# Reshaping a minibinder against Thf1

The target is Protein Thf1 from Parasynechococcus marenigrum.

Target sequence: MAERHTIADSKRAFHQAFPHVIAPLYRRIADELLVELHLLSHQATFQANSLFAVGLKTVFERFTQGYRPMEHPAALLSALCSSNGFDDEQLKQAAQHCLQDAEGHSDDAFQSWLKEQSLSDGAHYSRLMAVGLLALLEASSDESDASSLRQRAVKLSVDLGLPAERVEKDLTVFSSNSERMEQAVELMQETLAADRRKKEKRLAEAAESTAG

Starting binder sequence: SEEELEELLEKVVKAHKIFKKVFGRPIESAREAREFIIMLYGDEISEERTKELVRKYAEAVERVIRRFRQ

Structure prediction before any mutation:
């Protein structure tokens, strides 16, 4: 008990590994994942399976959209993982392989392959596993309707030993927050593009006045 | 320089307009302005240069930010 890595220890390690300012839009996801990974690292019954790896990749990518400078997201994820005892490269590779495999599966093969990710009795559930399941269904399915994919994920969660009520709640929150983040990034990009066009127009008009 | 200050304050105002659209409130500190400018304009100005400019012109930046709350 006295030897446990505290959240203060995780925060210290994180800031040493990622000594950069995190913009307000992205600070919340960094803070949430830091705490979430810390808590998971202290759950004796937690197993960082492929659903977790896919879920972590998916959440991180969705909530760091538009991040500048472009080289910071990889360093940020690495720091979040290493500060809490997770291997970023191993998780990234597991997620990539799992998503590639999902694209190649038939429905029966997909079900069999997913059973390897079943939670045993007493194993700790993470909302990242629910997001991972949803992402795998998106990769393996022609279905584009988000609500249908969520409902299918909830049904499959029962077969995988995931708590269906928590999965449904977590996926609803994830989908809402993901859409809101996408809209925020689009708004910022549109506003900046409009500002550039106005600045370019004014500079061109000033050049014409000076030349006349 | 005077041109340098004008460009900084223009970015503070633009950052505030975007910030307010996204977060539903005005920018409330030079720290928030600096951090949002770094995010928005990182391809144009480095993080270090932005910190330097906001520090150099702190009084002007704070005056503009105070106006956002009015």
């Amino acid at each position: 008990m006295a030897e446990r890595h505290t959240i203060a220890d995780s925060k210290r390690a994180f800031h040493q590994a990622f000594p950069h300012v995190i913009a307000p839009l992205y600070r919340r996801i960094a803070d949430e994942l830091l705490v979430e990974l810390h808590l998971l690292s202290h759950q004796a019954t937690f197993q960082a399976n492929s659903l977790f790896a896919v879920g972590l990749k998916t959440v991180f990518e969705r909530f760091t959209q538009g991040y500048r400078p472009m080289e910071h997201p990889a360093a940020l994820l690495s720091a979040l993982c290493s500060s809490n005892g997770f291997d970023d490269e191993q998780l990234k590779q597991a997620a990539q392989h799992c998503l590639q495999d999902a694209e190649g599966h038939s429905d029966d093969a997909f079900q069999s392959w997913l059973k390897e990710q079943s939670l045993s009795d007493g194993a700790h559930y993470s909302r990242l596993m629910a997001v991972g399941l949803l992402a795998l269904l998106e990769a393996s399915s022609d279905e584009s309707d988000a609500s249908s994919l969520r409902q299918r994920a909830v049904k499959l969660s029962v077969d995988l030993g995931l708590p269906a009520e928590r999965v449904e709640k977590d996926l609803t929150v994830f989908s809402s927050n993901s859409e809101r983040m996408e809209q925020a990034v689009e708004l910022m990009q549109e506003t900046l593009a409009a500002d550039r066009r106005k600045k370019e127009k004014r500079l061109a008009e000033a050049a014409e006045s000076t030349a006349g | 320089s005077e041109e340098e200050l004008e460009e900084l304050l223009e970015k503070v105002v633009k950052a505030h307009k975007i910030f307010k659209k996204v977060f539903g409130r005005p920018i409330e500190s030079a720290r928030e302005a600096r951090e949002f400018i770094i995010m928005l304009y990182g391809d144009e100005i480095s993080e270090e240069r932005t910190k330097e400019l906001v520090r150099k012109y702190a009084e002007a930046v704070e005056r503009v930010i105070r106006r956002f709350r009015q």

Nothing here is measured in a lab: structures and outcomes alike are computed predictions.

## Binder helix 2 and its neighbours in helix 1

Should I prioritize I18H/F23Y/M39L/D43Q when choosing binders to make? The first two replacements sit in helix 1 and the others in helix 2. The parent, meaning the best design so far, is the starting binder, which has no reliable placement on the target and so no contacts to read.

No, predicted binding falls, and the parent stays. The variant has no reliable placement either, and the loss cannot be assigned to any one replacement.

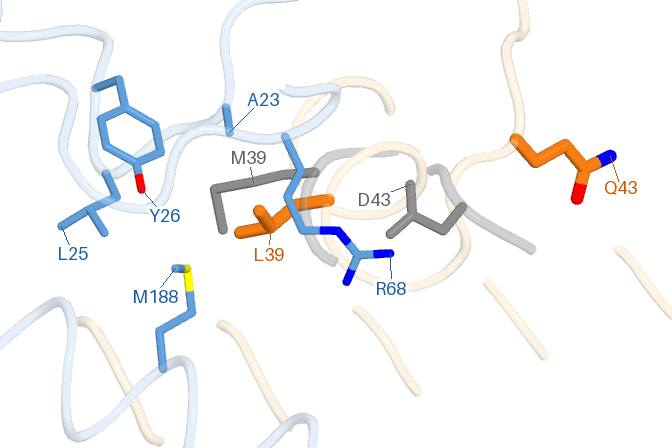
M39L and D43Q with target A23, L25, Y26, R68 and M188; old side chains are gray, new ones orange and target residues blue. The close-ups each come from a single predicted structure, whose polar contacts are dashed; some don't hold up in repeat predictions, and the text doesn't count them.

What does L40V, at a helix 2 leucine with no established target partner, do to engagement?

It probably weakens it, so L40 stays. Valine is shorter and less suited to a helix than leucine, and either property could account for the predicted loss.

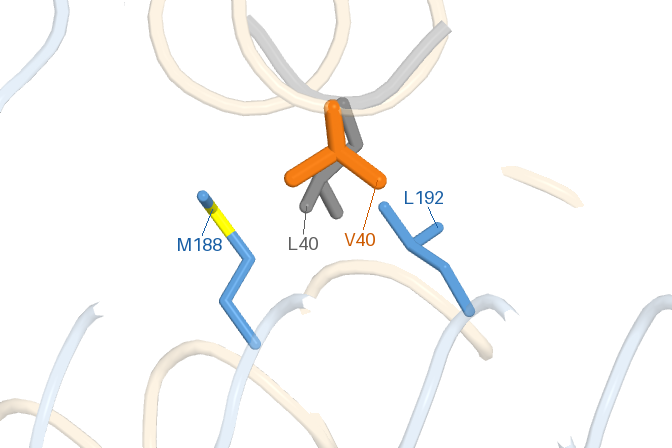
L40V with target M188 and L192.

Is binding impaired or enhanced by F23V, which removes a helix 1 ring whose contacts are unknown?

It is predicted to be impaired, and F23 is kept. A small valine may leave empty the space the ring fills, though the binder's position is too uncertain to say where.

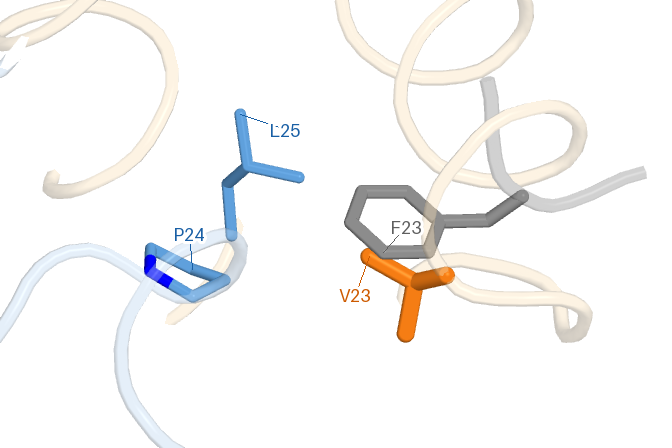
F23V with target P24 and L25.

Is binding tighter, looser or the same with M39S, at a helix 2 methionine with no dependable contacts?

About the same, by prediction, so the parent stands. Trading a long, nonpolar side chain for a small, polar one does not settle the binder, but it suggests that methionine contributes little here.

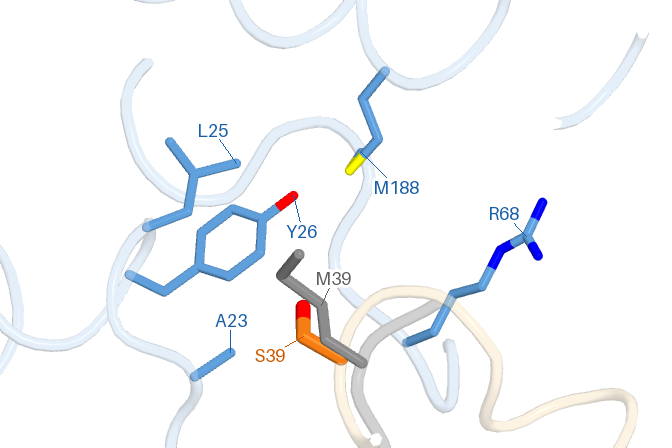
M39S with target A23, L25, Y26, R68 and M188.

Is M39D, which turns that same methionine into an acid, favourable or unfavourable for binding?

Unfavourable in the prediction, and it is dropped. No trustworthy contacts emerge. Since serine is tolerated, the cost may come from aspartate's charge more than from the loss of methionine.

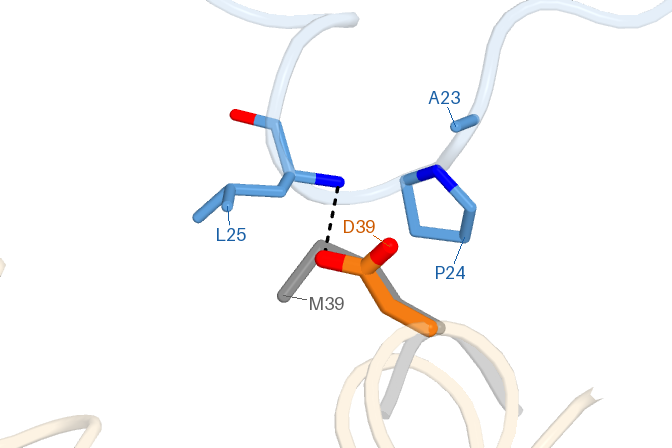
M39D with target A23, P24 and L25, the old binder overlaid on the new pose.

## Binder helix 1 and the region around the loop

Does I18Y, at a helix 1 isoleucine with no assignable partners, strengthen or weaken the complex?

It does neither in the prediction, and I18 stays. Y18 does have modelled contacts: it hydrogen bonds to the backbone of target A184 and rests against target L187 and M188. Tyrosine suits both roles, with its polar tip and broad ring, yet plausible contacts alone do not make a better design.

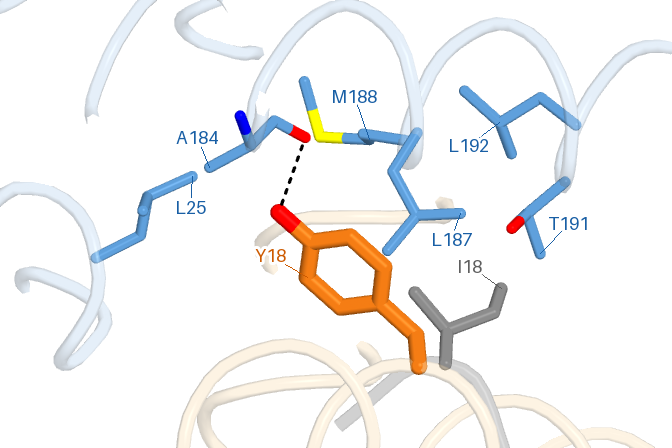
I18Y with target A184, L187, M188 and their neighbours.

Does D43E, at a helix 2 aspartate whose partners are unresolved, deserve priority?

No, expected binding falls, and D43 remains. Glutamate keeps the charge and adds one carbon, so reach or flexibility may matter, but there are no firm contacts to confirm this.

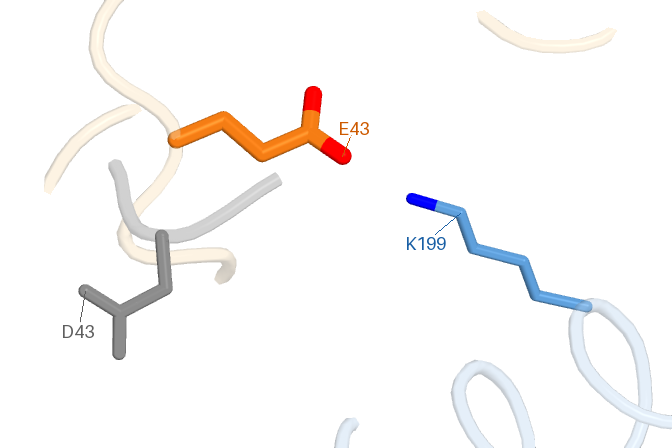
D43E with target K199, the old binder overlaid on the new pose.

How does engagement respond to K14H, at a helix 1 lysine with no defined target contact?

It probably weakens, and the replacement is set aside. Histidine puts a mostly neutral, polar ring in place of a long, charged chain. The binder's placement remains uncertain, leaving the loss unexplained.

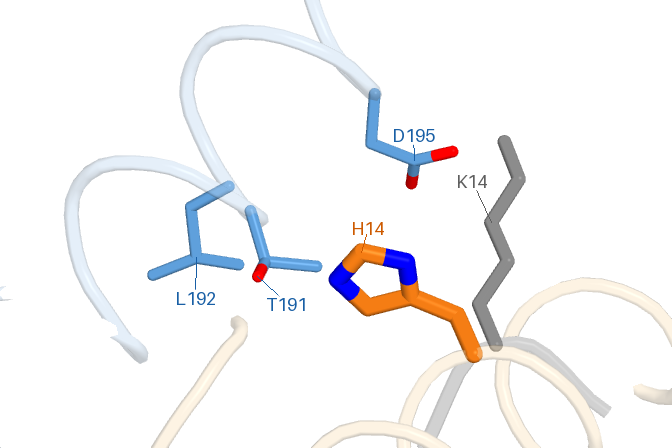
K14H with target T191, L192 and D195.

Is binding impaired or enhanced by S46D, at a serine with no known partner in the loop between helices 2 and 3?

The prediction has it impaired, so S46 stays. Another negative charge in an already acidic stretch of the binder may be unwelcome, though that inference rests on sequence alone.

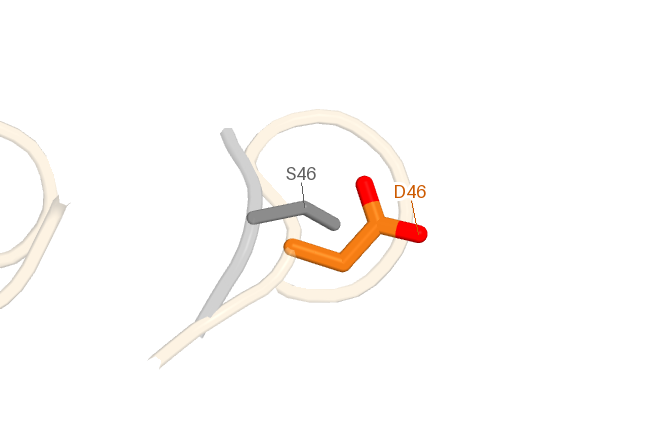
S46D, with no target residue near enough to be drawn.

What is the verdict on K14R/F23W/L40I/D43E, with two replacements in helix 1 and two in helix 2, all at residues without settled contacts?

Predicted binding is looser, and none is kept. Each preserves the general character of its side chain, yet the set does not dock convincingly. D43E is unfavourable alone and may contribute, while the effects of the others cannot be separated.

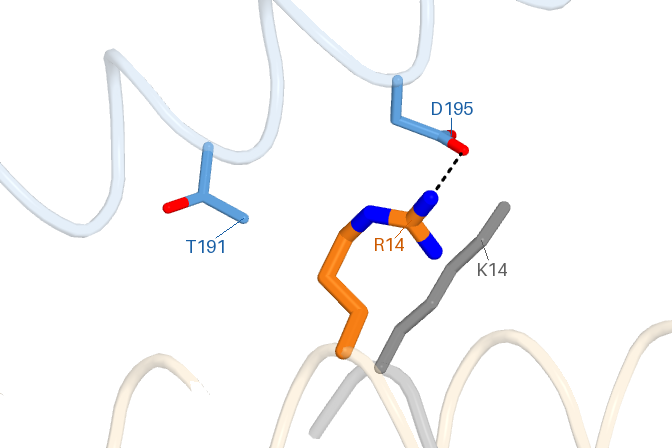
K14R with target T191 and D195.

Is Y41L, at a helix 2 tyrosine whose contacts cannot be read, favourable or unfavourable?

It is computed to be unfavourable for binding, and Y41 stays. Leucine remains hydrophobic but lacks the ring and hydroxyl. Either could matter, and the unsettled complex does not show which.

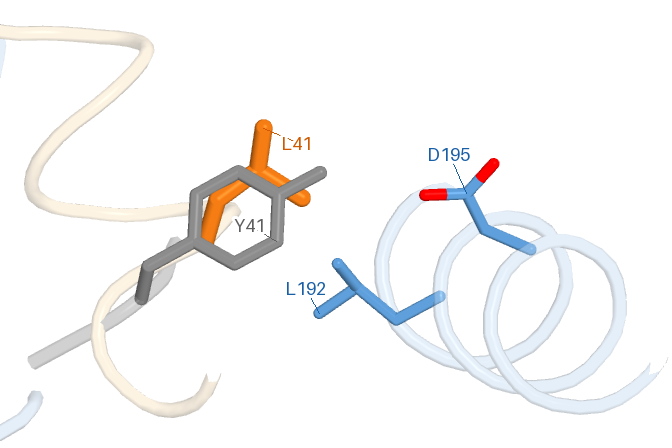
Y41L with target L192 and D195.

## Around binder positions 14 and 18

Does I18F strengthen or weaken the complex, starting again from the helix 1 isoleucine with undetermined partners?

It weakens the modelled complex and is discarded. Unlike tyrosine, phenylalanine gives no credible docking. It lacks tyrosine's hydroxyl, so a ring here may need a hydrogen bond just to offset the cost of its bulk.

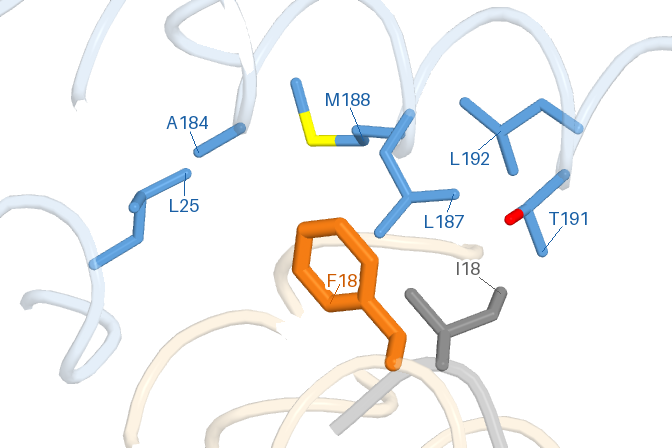
I18F with target A184, L187, M188 and their neighbours.

Should I prioritize K14I, at the helix 1 lysine that has no defined contact in the parent?

Yes, predicted binding rises, and this design becomes the parent. The binder now takes a definite position, with I14 lying against target D195. Lysine might seem the natural partner for that acid, but a compact, nonpolar side chain may fit better against the target's helix. That reading also fits the loss with the polar ring of histidine.

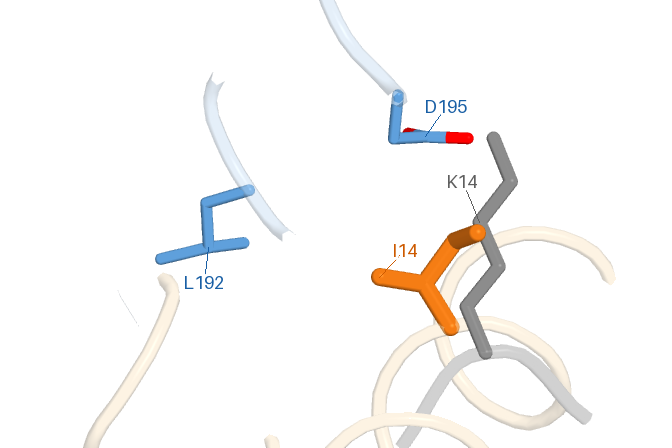
K14I with target L192 and D195.

What follows for engagement from I18V, given that I18 in helix 1 now sits against target M188, T191 and L192?

Probably no change, and the parent keeps I18. V18 still meets target M188 and T191 but no longer reaches L192, and binder K21 loses its contact with target L187. The smaller side chain apparently covers enough of this largely nonpolar patch.

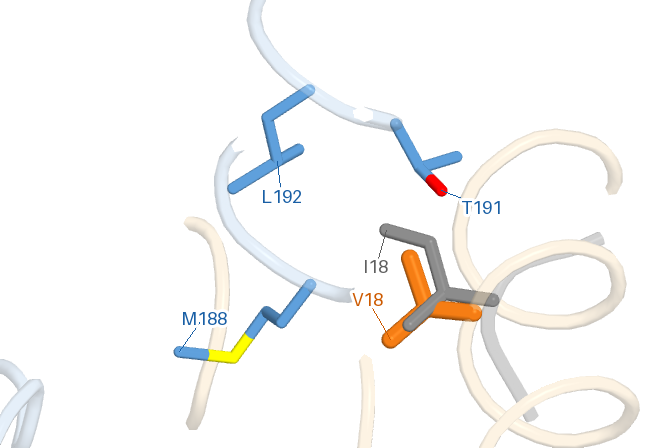
I18V with target M188, T191 and L192.

Is binding impaired or enhanced by I14Y/I18Y/E35Y/G42L? In helix 1, I14 touches target D195, and I18 touches target M188, T191 and L192. In helix 2, E35 rests on target V21 and forms a salt bridge with target R27, while G42 grazes target R68 and P69.

Predicted binding is severely impaired, and the parent is unchanged. The binder loses its definite position. Every replacement adds bulk and one removes a salt bridge, so crowding and lost charge pairing are both plausible, but no single replacement can be blamed.

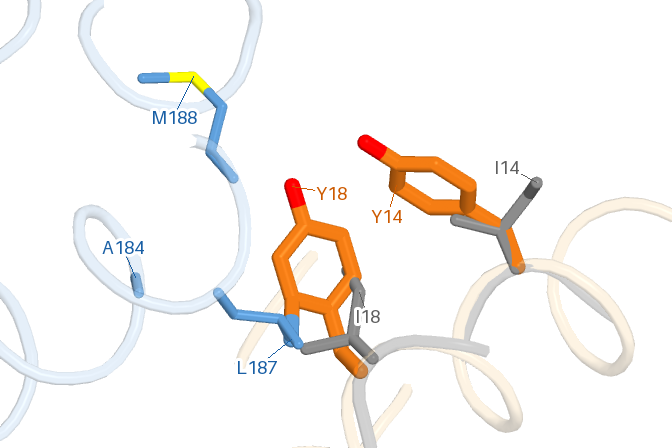
I18Y and I14Y with target A184, L187 and M188, the old binder overlaid on the new pose.

## Binder helix 2 and the patch around target P24

Is binding tighter, looser or the same with M39G, where M39 in helix 2 lies against target A23, L25 and Y26?

Far tighter, by prediction, and this design becomes the parent. G39 makes only glancing contact with target A23 and R68, so its own contacts do not explain the gain. Removing the side chain may let the rest of the helix seat better. On the starting binder, small serine is neutral and charged aspartate is unfavourable, which is compatible with a site that has little room to spare.

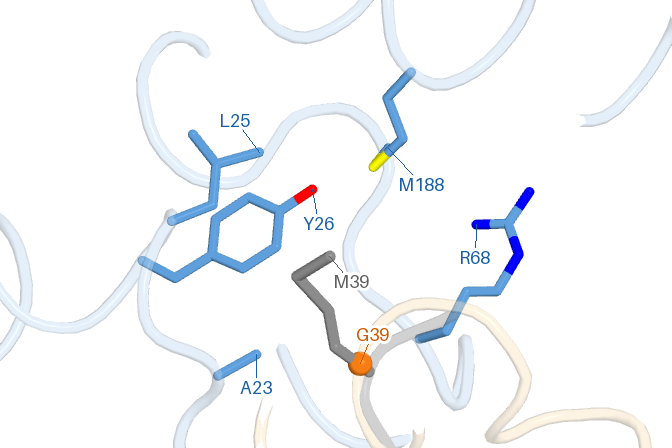
M39G with target A23, L25, Y26, R68 and M188.

Is F36M favourable or unfavourable, given that the F36 ring in helix 2 leans on target P24?

Neither: predicted binding looks unchanged, and the parent keeps F36. M36 covers the same proline, suggesting that either nonpolar side chain serves. Elsewhere, binder L40 gains contact with target L192 and binder D43 with target M70. On the other hand, binder K17 leaves target T191, and binder R31 approaches the similarly charged target R27.

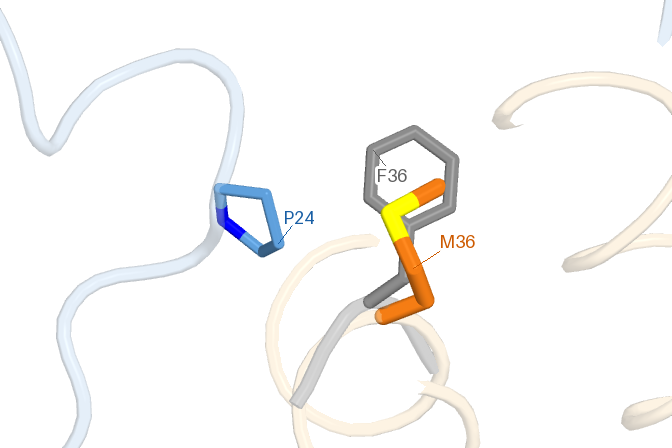
F36M with target P24.

## Binder helix 1 along target A184 to R202

Does E6R/I18V/V22I/F36M strengthen or weaken the complex? In helix 1, E6 has no steady partner, I18 touches target M188, T191 and L192, and V22 touches target A184. In helix 2, F36 rests on target P24.

It slightly strengthens the predicted complex, and all four replacements pass into the parent. I22 reaches target L25 as well as A184, V18 keeps target M188 and T191, and M36 stays on target P24. Binder E35 gains contact with target P24, and binder L40 with target L192. Less promisingly, binder R6 and R31 sit near the positive charges of target R202 and R27, respectively.

The longer reach of I22 is a possible reason, since I18V and F36M each look neutral in their own steps. However, neither V22I nor E6R is tried alone, so the small gain belongs to the set.

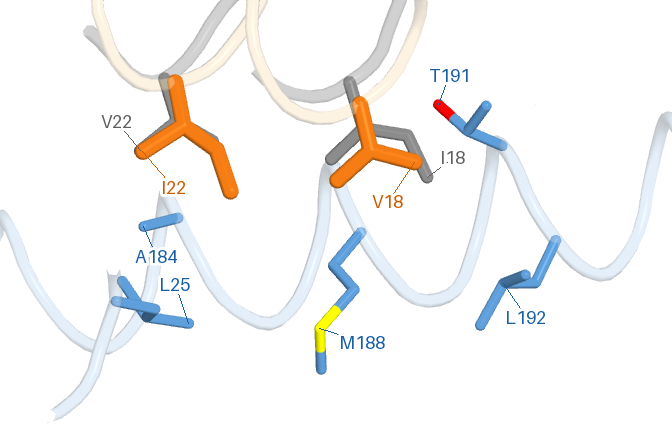
I18V and V22I with target L25, A184, M188, T191 and L192.

Is there reason to prioritize K17Q, at a helix 1 lysine that only brushes target T191?

No particular reason: expected binding is about the same, and K17 stays. Q17 brushes the same threonine, while binder D43 stops packing against target R68. Position 17 seems peripheral enough that its charge matters little.

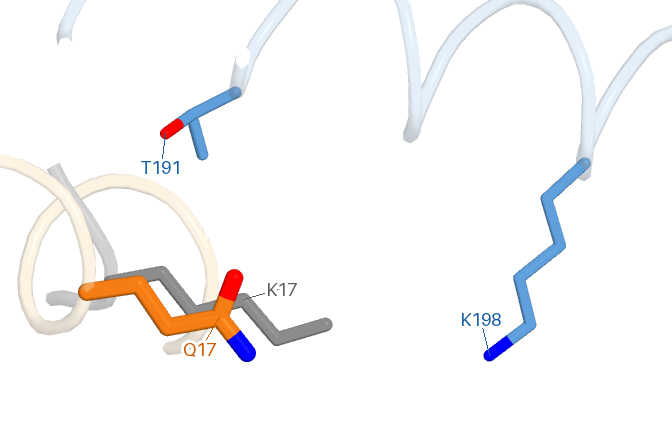
K17Q with target T191 and K198.

## The whole interface

Which design comes out best?

It is the one carrying E6R/K14I/I18V/V22I/F36M/M39G. It has a confidently modelled interface and is predicted to bind far better than the starting binder.

Final binder sequence: SEEELRELLEKVVIAHKVFKKIFGRPIESAREAREMIIGLYGDEISEERTKELVRKYAEAVERVIRRFRQ

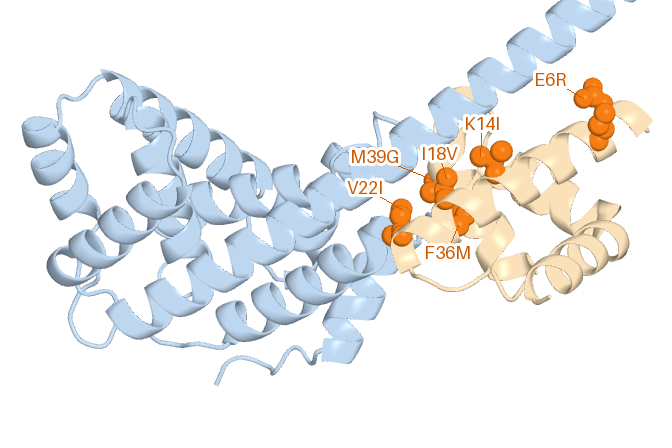
The final complex, with the target pale blue, the binder pale orange and side chains that differ from the start as orange spheres.

What does this target want from a binder?

Along binder helix 1, the predictions favour compact, nonpolar side chains: isoleucine at 14 against target D195, valine or isoleucine at 18 against target M188 and T191, and a similar residue at 22 by target A184. Polar contacts flank these, with binder E10 forming a salt bridge to target R202 and binder K21 hydrogen bonding to target T191.

In helix 2, they favour glycine at 39, the replacement with the largest predicted gain. Around it, nonpolar side chains carry the interface. Methionine or phenylalanine at 36 joins binder F19 and F23 on target P24, binder I38 meets target V21, and binder L40 and Y41 cover target L192.

Acidic binder residues complete the modelled site. E35 pairs with target R27, D43 pairs with target R68 and hydrogen bonds to the backbone of target M70, and E47 in helix 3 hydrogen bonds to the backbone of target V21.

The predictions argue against adding bulk at binder positions 14, 18, 35 and 42 together. They also disfavour trimming F23, L40 or Y41, lengthening D43, and placing histidine at 14, phenylalanine at 18 or aspartate at 39 or 46. Those single replacements are judged on a starting binder with no reliable placement, so they are less certain guides to the final interface.